# Ranking minibinder variants against an aminotransferase

The target was gamma-aminobutyrate:alpha-ketoglutarate aminotransferase from Pseudomonadota.

Target sequence: MAAAHAVLDVIAEEQLCQRAEQLGSHLQEVLNQARATCPAIVDVRGRGSMVAVEFNDPQTGEPSPEFTRLVQQKAQENGLLLLSCGVYGNVIRFLYPLTIPDAQFSKALDILARVLKS

Starting binder: HFYESEYGAAIFRPMRLGGLETTVMVSYSKDDGPSEEQIRVAKRLIRAVMNGDPEEVRRAYREYGAIAIR

All structures and binding outcomes here were computed, not measured.

## Round 1: Proline 14 to valine

Binder Pro14, on strand 2, only grazed target Gln104. With valine, predicted binding was greatly weakened relative to the start, which remained the current lead. The variant had no reliable pose. So faint a contact hardly explains the loss; proline may have been shaping the binder's backbone.

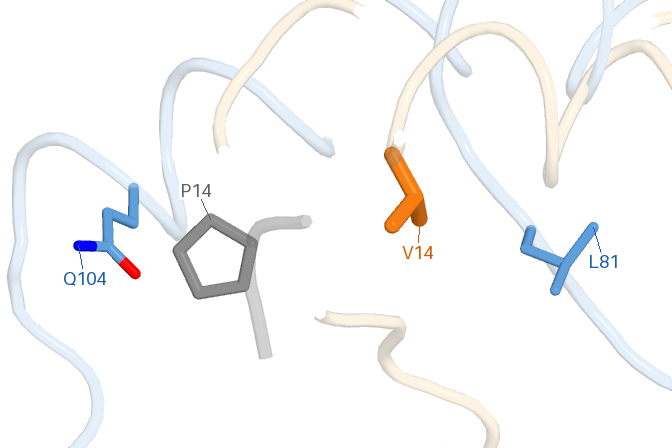
Proline 14 to valine, laid onto the earlier pose, with the old side chain gray, the new one orange, and target Leu81 and Gln104 blue. Each close-up shows one of several predicted models, with close polar atoms joined by dashes; the text counts only contacts that most of the models share.

## Round 2: Glycine 65 to glutamine

Gly65, in the binder's second helix, had no consistent target contact. The binder with glutamine was predicted to outbind the current lead and replaced it. Gln65 hydrogen-bonded to target Gln72, suggesting that its long polar side chain bridged a gap glycine could not. Binder His1 also gained packing against target Thr99.

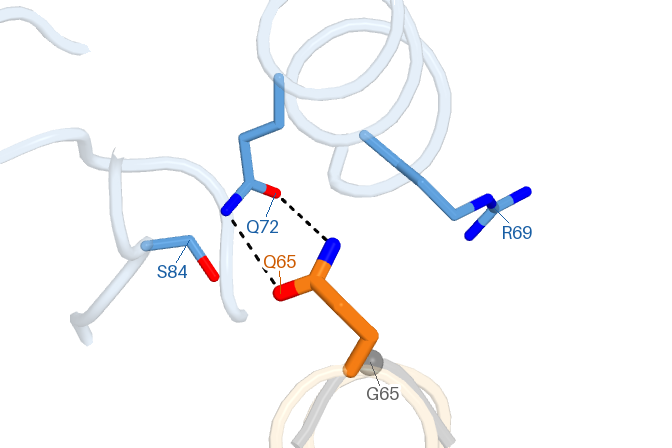
Glycine 65 to glutamine, with target Arg69, Gln72 and Ser84.

## Round 3: Serine 27 to glutamate

Binder Ser27, on strand 3, rested against target Leu95. For predicted binding, glutamate was highly detrimental, and it was dropped. No dependable pose emerged, perhaps because the site could not accommodate a longer, charged side chain.

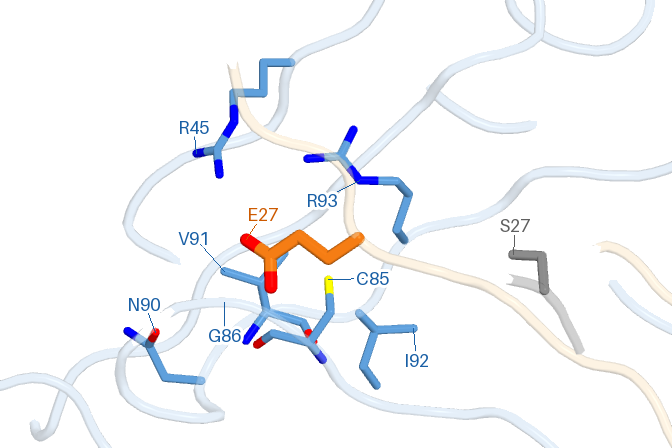
Serine 27 to glutamate, laid onto the earlier pose, with target Cys85, Gly86 and Arg93.

## Round 4: Leucine 45 to glutamate

Leu45, in the binder's first helix, packed against target Leu83. Glutamate here strongly disfavored modelled binding, so leucine stayed. The variant could not be placed with confidence. Burying a charge in a nonpolar contact was the likely problem.

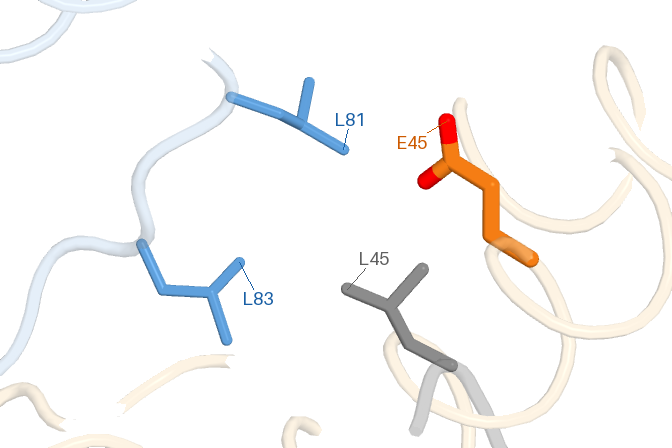
Leucine 45 to glutamate, laid onto the earlier pose, with target Leu81 and Leu83.

## Round 5: Valine 24 to tyrosine

Binder Val24 touched target Leu81, and its neighbors on strand 3 hydrogen-bonded to the target's backbone. The prediction for tyrosine was much weaker binding, and valine was kept. No clear pose formed; the bulky ring may have held the two backbones apart.

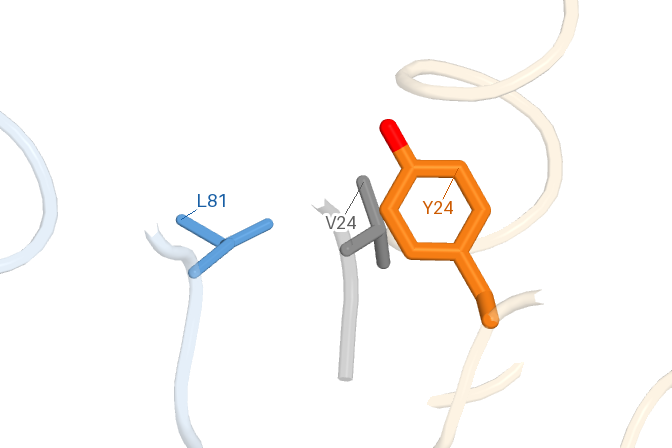
Valine 24 to tyrosine, laid onto the earlier pose, with target Leu81.

## Round 6: Histidine 1 to tyrosine

Binder His1, on strand 1, contacted target Pro97 and Thr99, hydrogen-bonding to the latter. The tyrosine variant roughly matched the current lead in predicted binding and was not adopted. Its ring lay against target Pro97 and Pro101, possibly offsetting the lost hydrogen bond with new packing.

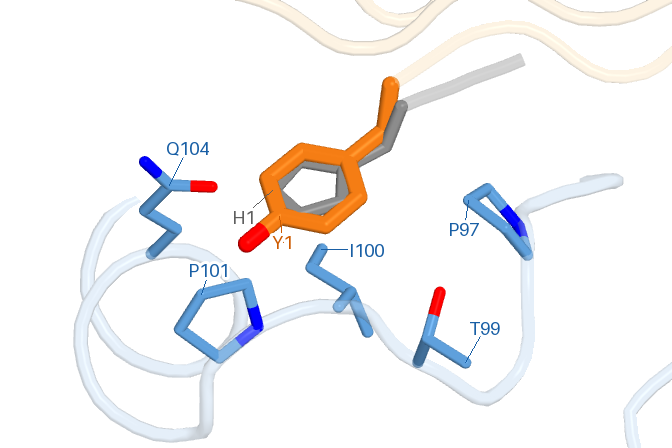
Histidine 1 to tyrosine, with target Pro97, Thr99 and Pro101.

## Round 7: Tyrosine 3 to glutamine, alanine 9 to tryptophan, threonine 22 to leucine

On the binder's strands, Tyr3 touched target Pro97, Ala9 had no regular partner, and Thr22 met target Gly79 and Leu80. Together, the substitutions were severely detrimental to computed binding, and none was kept. There was no trustworthy pose. Lost aromatic packing, added bulk or a less stable strand could each have contributed, but no substitution was tested alone.

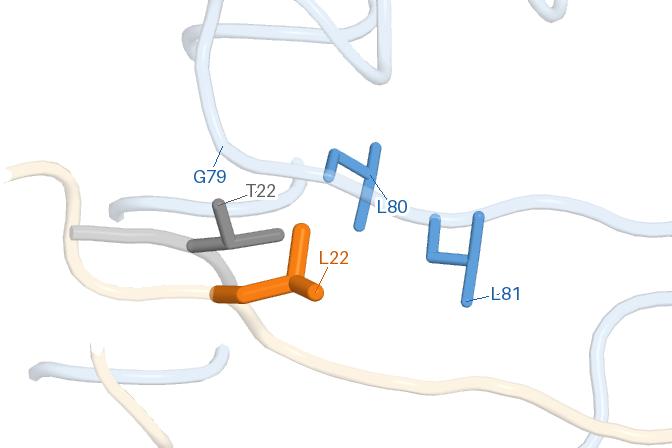
Threonine 22 to leucine, with target Gly79, Leu80 and Leu81.

## Round 8: Arginine 58 to leucine

Binder Arg58, in helix 2, made no lasting target contact. Leucine here favored predicted binding and joined the current lead. It only brushed target Gln76, while binder His1 lost its hold on target Thr99 and binder Tyr61 lost its hydrogen bond to the backbone of target Leu82. These contacts did not explain the gain.

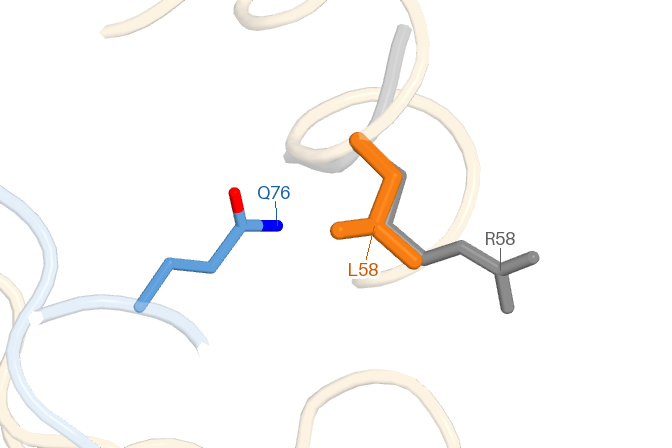
Arginine 58 to leucine, with target Gln76.

## Round 9: Threonine 23 to asparagine

Binder Thr23, on strand 3, formed backbone hydrogen bonds with target Gly79 and Leu81 and packed against Leu80. With asparagine, predicted binding fell far below that of the current lead, which stood.

The backbone bonds survived, and the hydrogen bonds lost in round 8 returned, but position 23 no longer packed against the target. Asparagine probably offered too little nonpolar surface, and it generally suits strands less well.

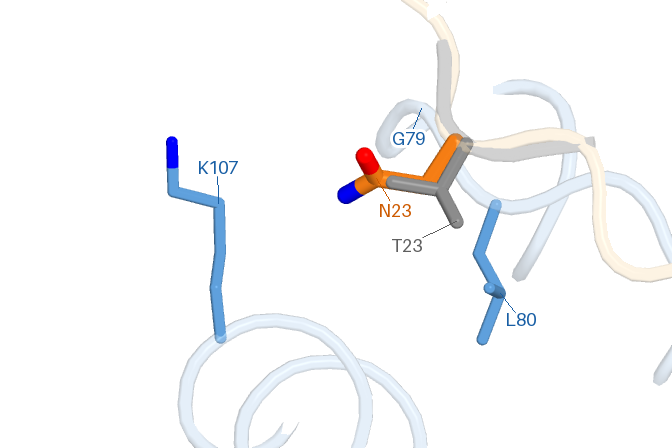
Threonine 23 to asparagine, with target Gly79, Leu80 and Lys107.

## Round 10: Threonine 23 to tyrosine

This substitution replaced the same binder threonine beside target Leu80. The binder with tyrosine was expected to outbind the current lead and took its place.

Tyr23 kept the backbone bonds and exchanged the Leu80 contact for packing along the target helix at Gln104, Lys107, Ala108 and Ile111. That broad contact between ring and helix plausibly drove the gain. Binder Leu20 also reached target Glu77, and binder Met25 reached target Phe105.

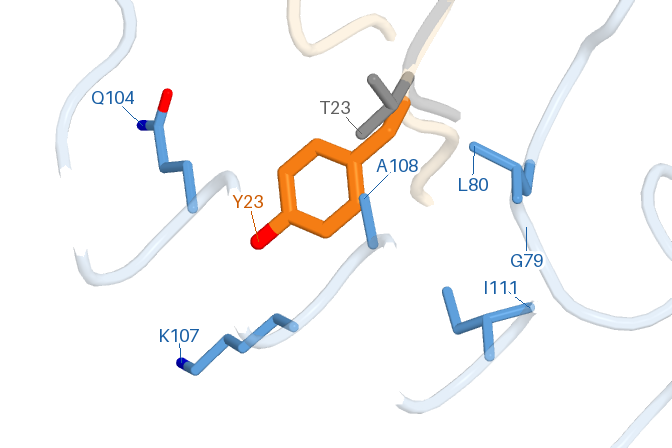
Threonine 23 to tyrosine, with target Gln104, Lys107, Ala108 and Ile111.

## Round 11: Isoleucine 11 to valine, proline 34 to methionine, isoleucine 69 to alanine

In the binder, Ile11 on strand 2 skimmed target Pro97, loop residue Pro34 had no stable contact, and Ile69 in helix 2 leaned on target Arg69. For predicted binding, the combination was beneficial, and all three were carried forward.

Val11 still skimmed Pro97, Met34 packed against target Cys85, and Ala69 scarcely reached Arg69. The new nonpolar loop contact may have helped, but its contribution was not isolated.

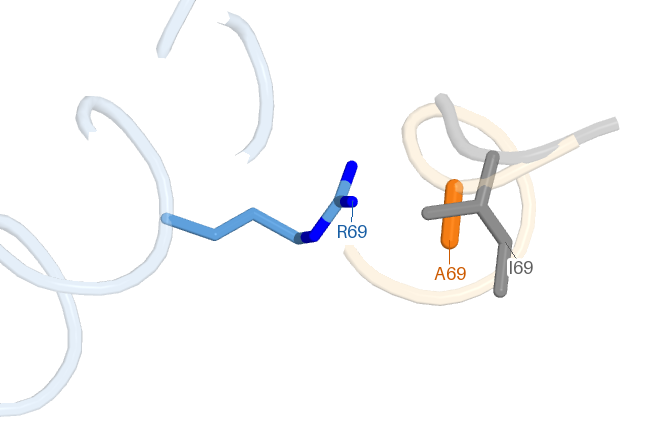
Isoleucine 69 to alanine, with target Arg69.

## Round 12: Methionine 34 to leucine

Binder Met34 sat against target Cys85. Leucine in this loop had an essentially neutral influence on modelled binding, so methionine stayed. Leu34 kept the contact, and binder Tyr3 picked up target Leu95. Either hydrophobic side chain seemed adequate.

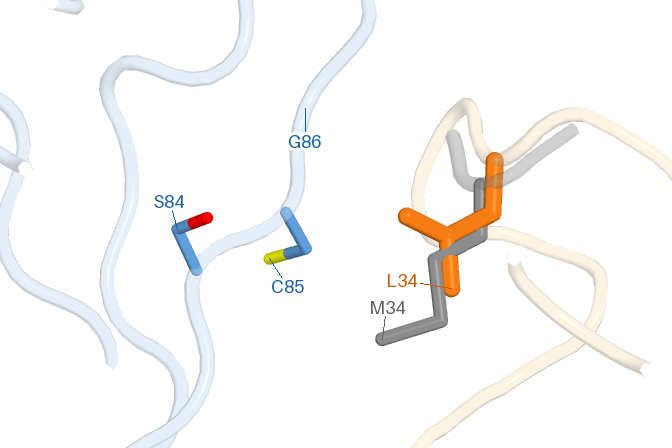
Methionine 34 to leucine, with target Ser84, Cys85 and Gly86.

## Round 13: Tyrosine 61 to asparagine

Binder Tyr61, in helix 2, lay across target Gln76, Leu81 and Leu83. With asparagine, predicted binding was about unchanged, and the current lead held.

Asn61 still touched Leu81 and hydrogen-bonded to Gln76, which may have compensated for the missing ring. Binder Val26 gained packing against target Leu81, while binder Gln65 traded its hydrogen bond to target Gln72 for packing.

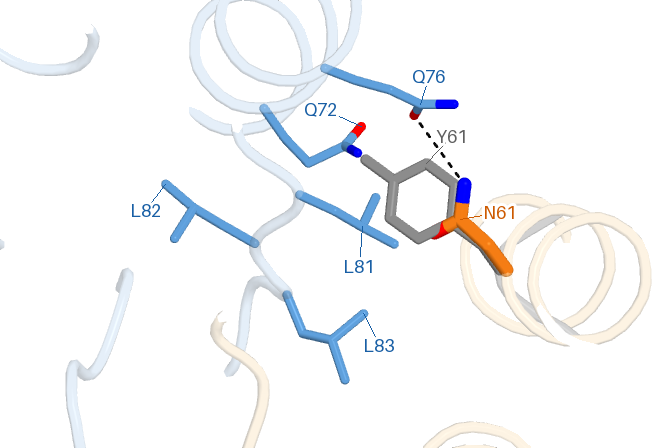
Tyrosine 61 to asparagine, with target Gln72, Gln76, Leu81 and Leu83.

## Round 14: Histidine 1 to glutamine

By now, binder His1 made only glancing contact with target Pro97 and Thr99. The glutamine variant was predicted to roughly match the current lead and was set aside. Gln1 packed against Pro97, and binder Ser29 gained a hydrogen bond to target Arg93. As in round 6, the terminal side chain appeared to matter little.

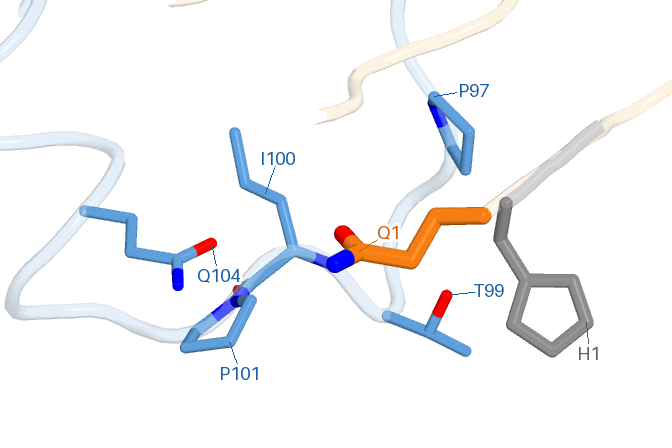
Histidine 1 to glutamine, with target Pro97 and Thr99.

## Round 15: Alanine 69 to leucine

Binder Ala69 was just within reach of target Arg69. For computed binding, leucine was about neutral, so alanine remained. The longer side chain restored packing against Arg69, suggesting that this contact was worth little.

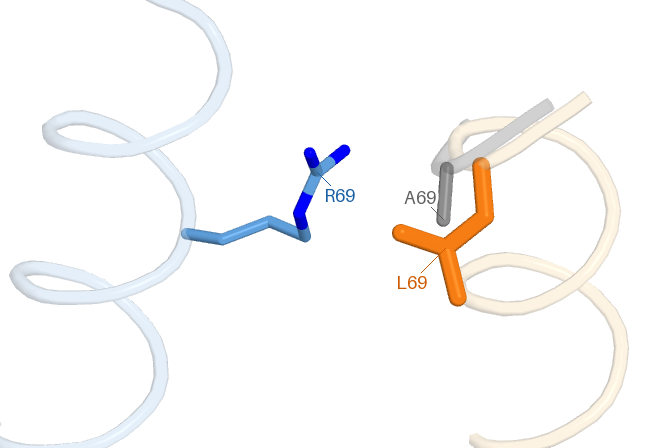
Alanine 69 to leucine, with target Arg69.

## Round 16: Leucine 45 to methionine

Binder Leu45 still rested on target Leu83. Methionine here had little influence on predicted binding and was not retained. It touched both Leu81 and Leu83 of the target. Taken with round 4, this suggested that nonpolar character mattered more than exact shape.

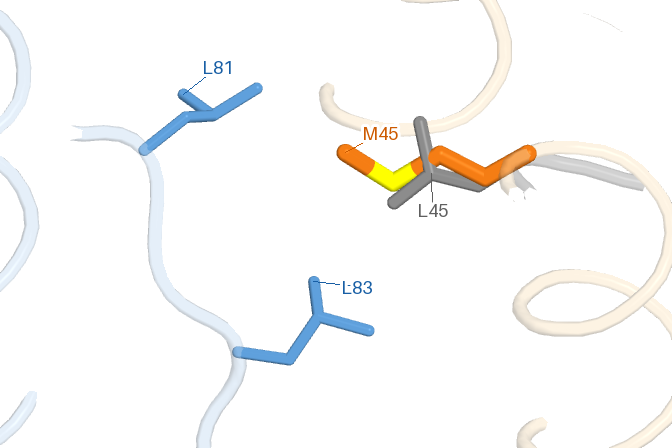
Leucine 45 to methionine, with target Leu81 and Leu83.

## Round 17: Alanine 42 to isoleucine

Binder Ala42, in helix 1, lightly touched target Leu83. With isoleucine, predicted binding weakened relative to the current lead, and alanine was kept.

Ile42 packed against Leu83, and binder Tyr61 and Tyr64 gained hydrogen bonds to the target's Leu82 backbone and Ser84, respectively. However, binder Val26 lost its packing against Leu82, and binder Gln65 lost its bond to target Gln72. The branched side chain may have crowded its neighbors, though these mixed changes left the cause uncertain.

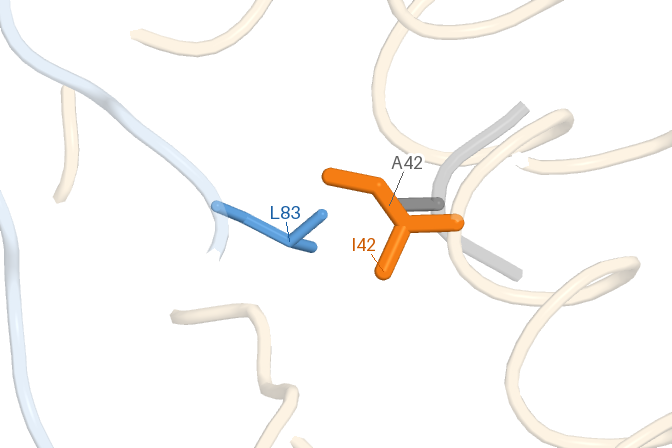
Alanine 42 to isoleucine, with target Leu83.

## The best design and what the target favored

The round 11 design ranked best, with predicted binding far better than the start's. It carried Val11, Tyr23, Met34, Leu58, Gln65 and Ala69.

Final binder: HFYESEYGAAVFRPMRLGGLETYVMVSYSKDDGMSEEQIRVAKRLIRAVMNGDPEEVLRAYREYQAIAAR

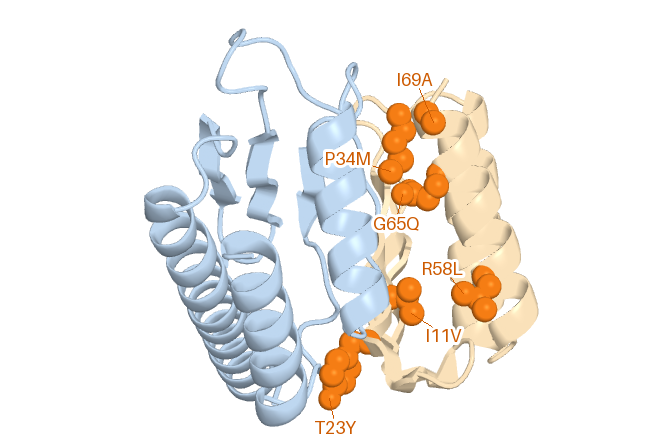
The final complex, with the target pale blue, the binder pale orange and side chains that differ from the start as orange spheres.

The predictions favored a binder strand paired with target Gly79 and Leu81 through the backbone of positions 23 and 25. Along it, they preferred an aromatic residue at 23 to cover the target helix, compact valine at 24 and small serine at 27.

Around that strand, they favored a hydrophobic binder residue at 45 against target Leu83, glutamine at 65 near target Gln72, leucine at 58 and proline at 14. Methionine or leucine at 34 served equally beside target Cys85. Binder Phe12 against target Ile100, Tyr64 against target Leu83, and the salt bridge from Asp32 to target Arg93 also formed part of the modelled interface, but were never varied.

Binder positions 1, 61 and 69 tolerated the alternatives tried. The predictions argued against glutamate at 27 or 45, asparagine at 23, valine at 14, extra bulk at 24 or 42, and the combination of Gln3, Trp9 and Leu22.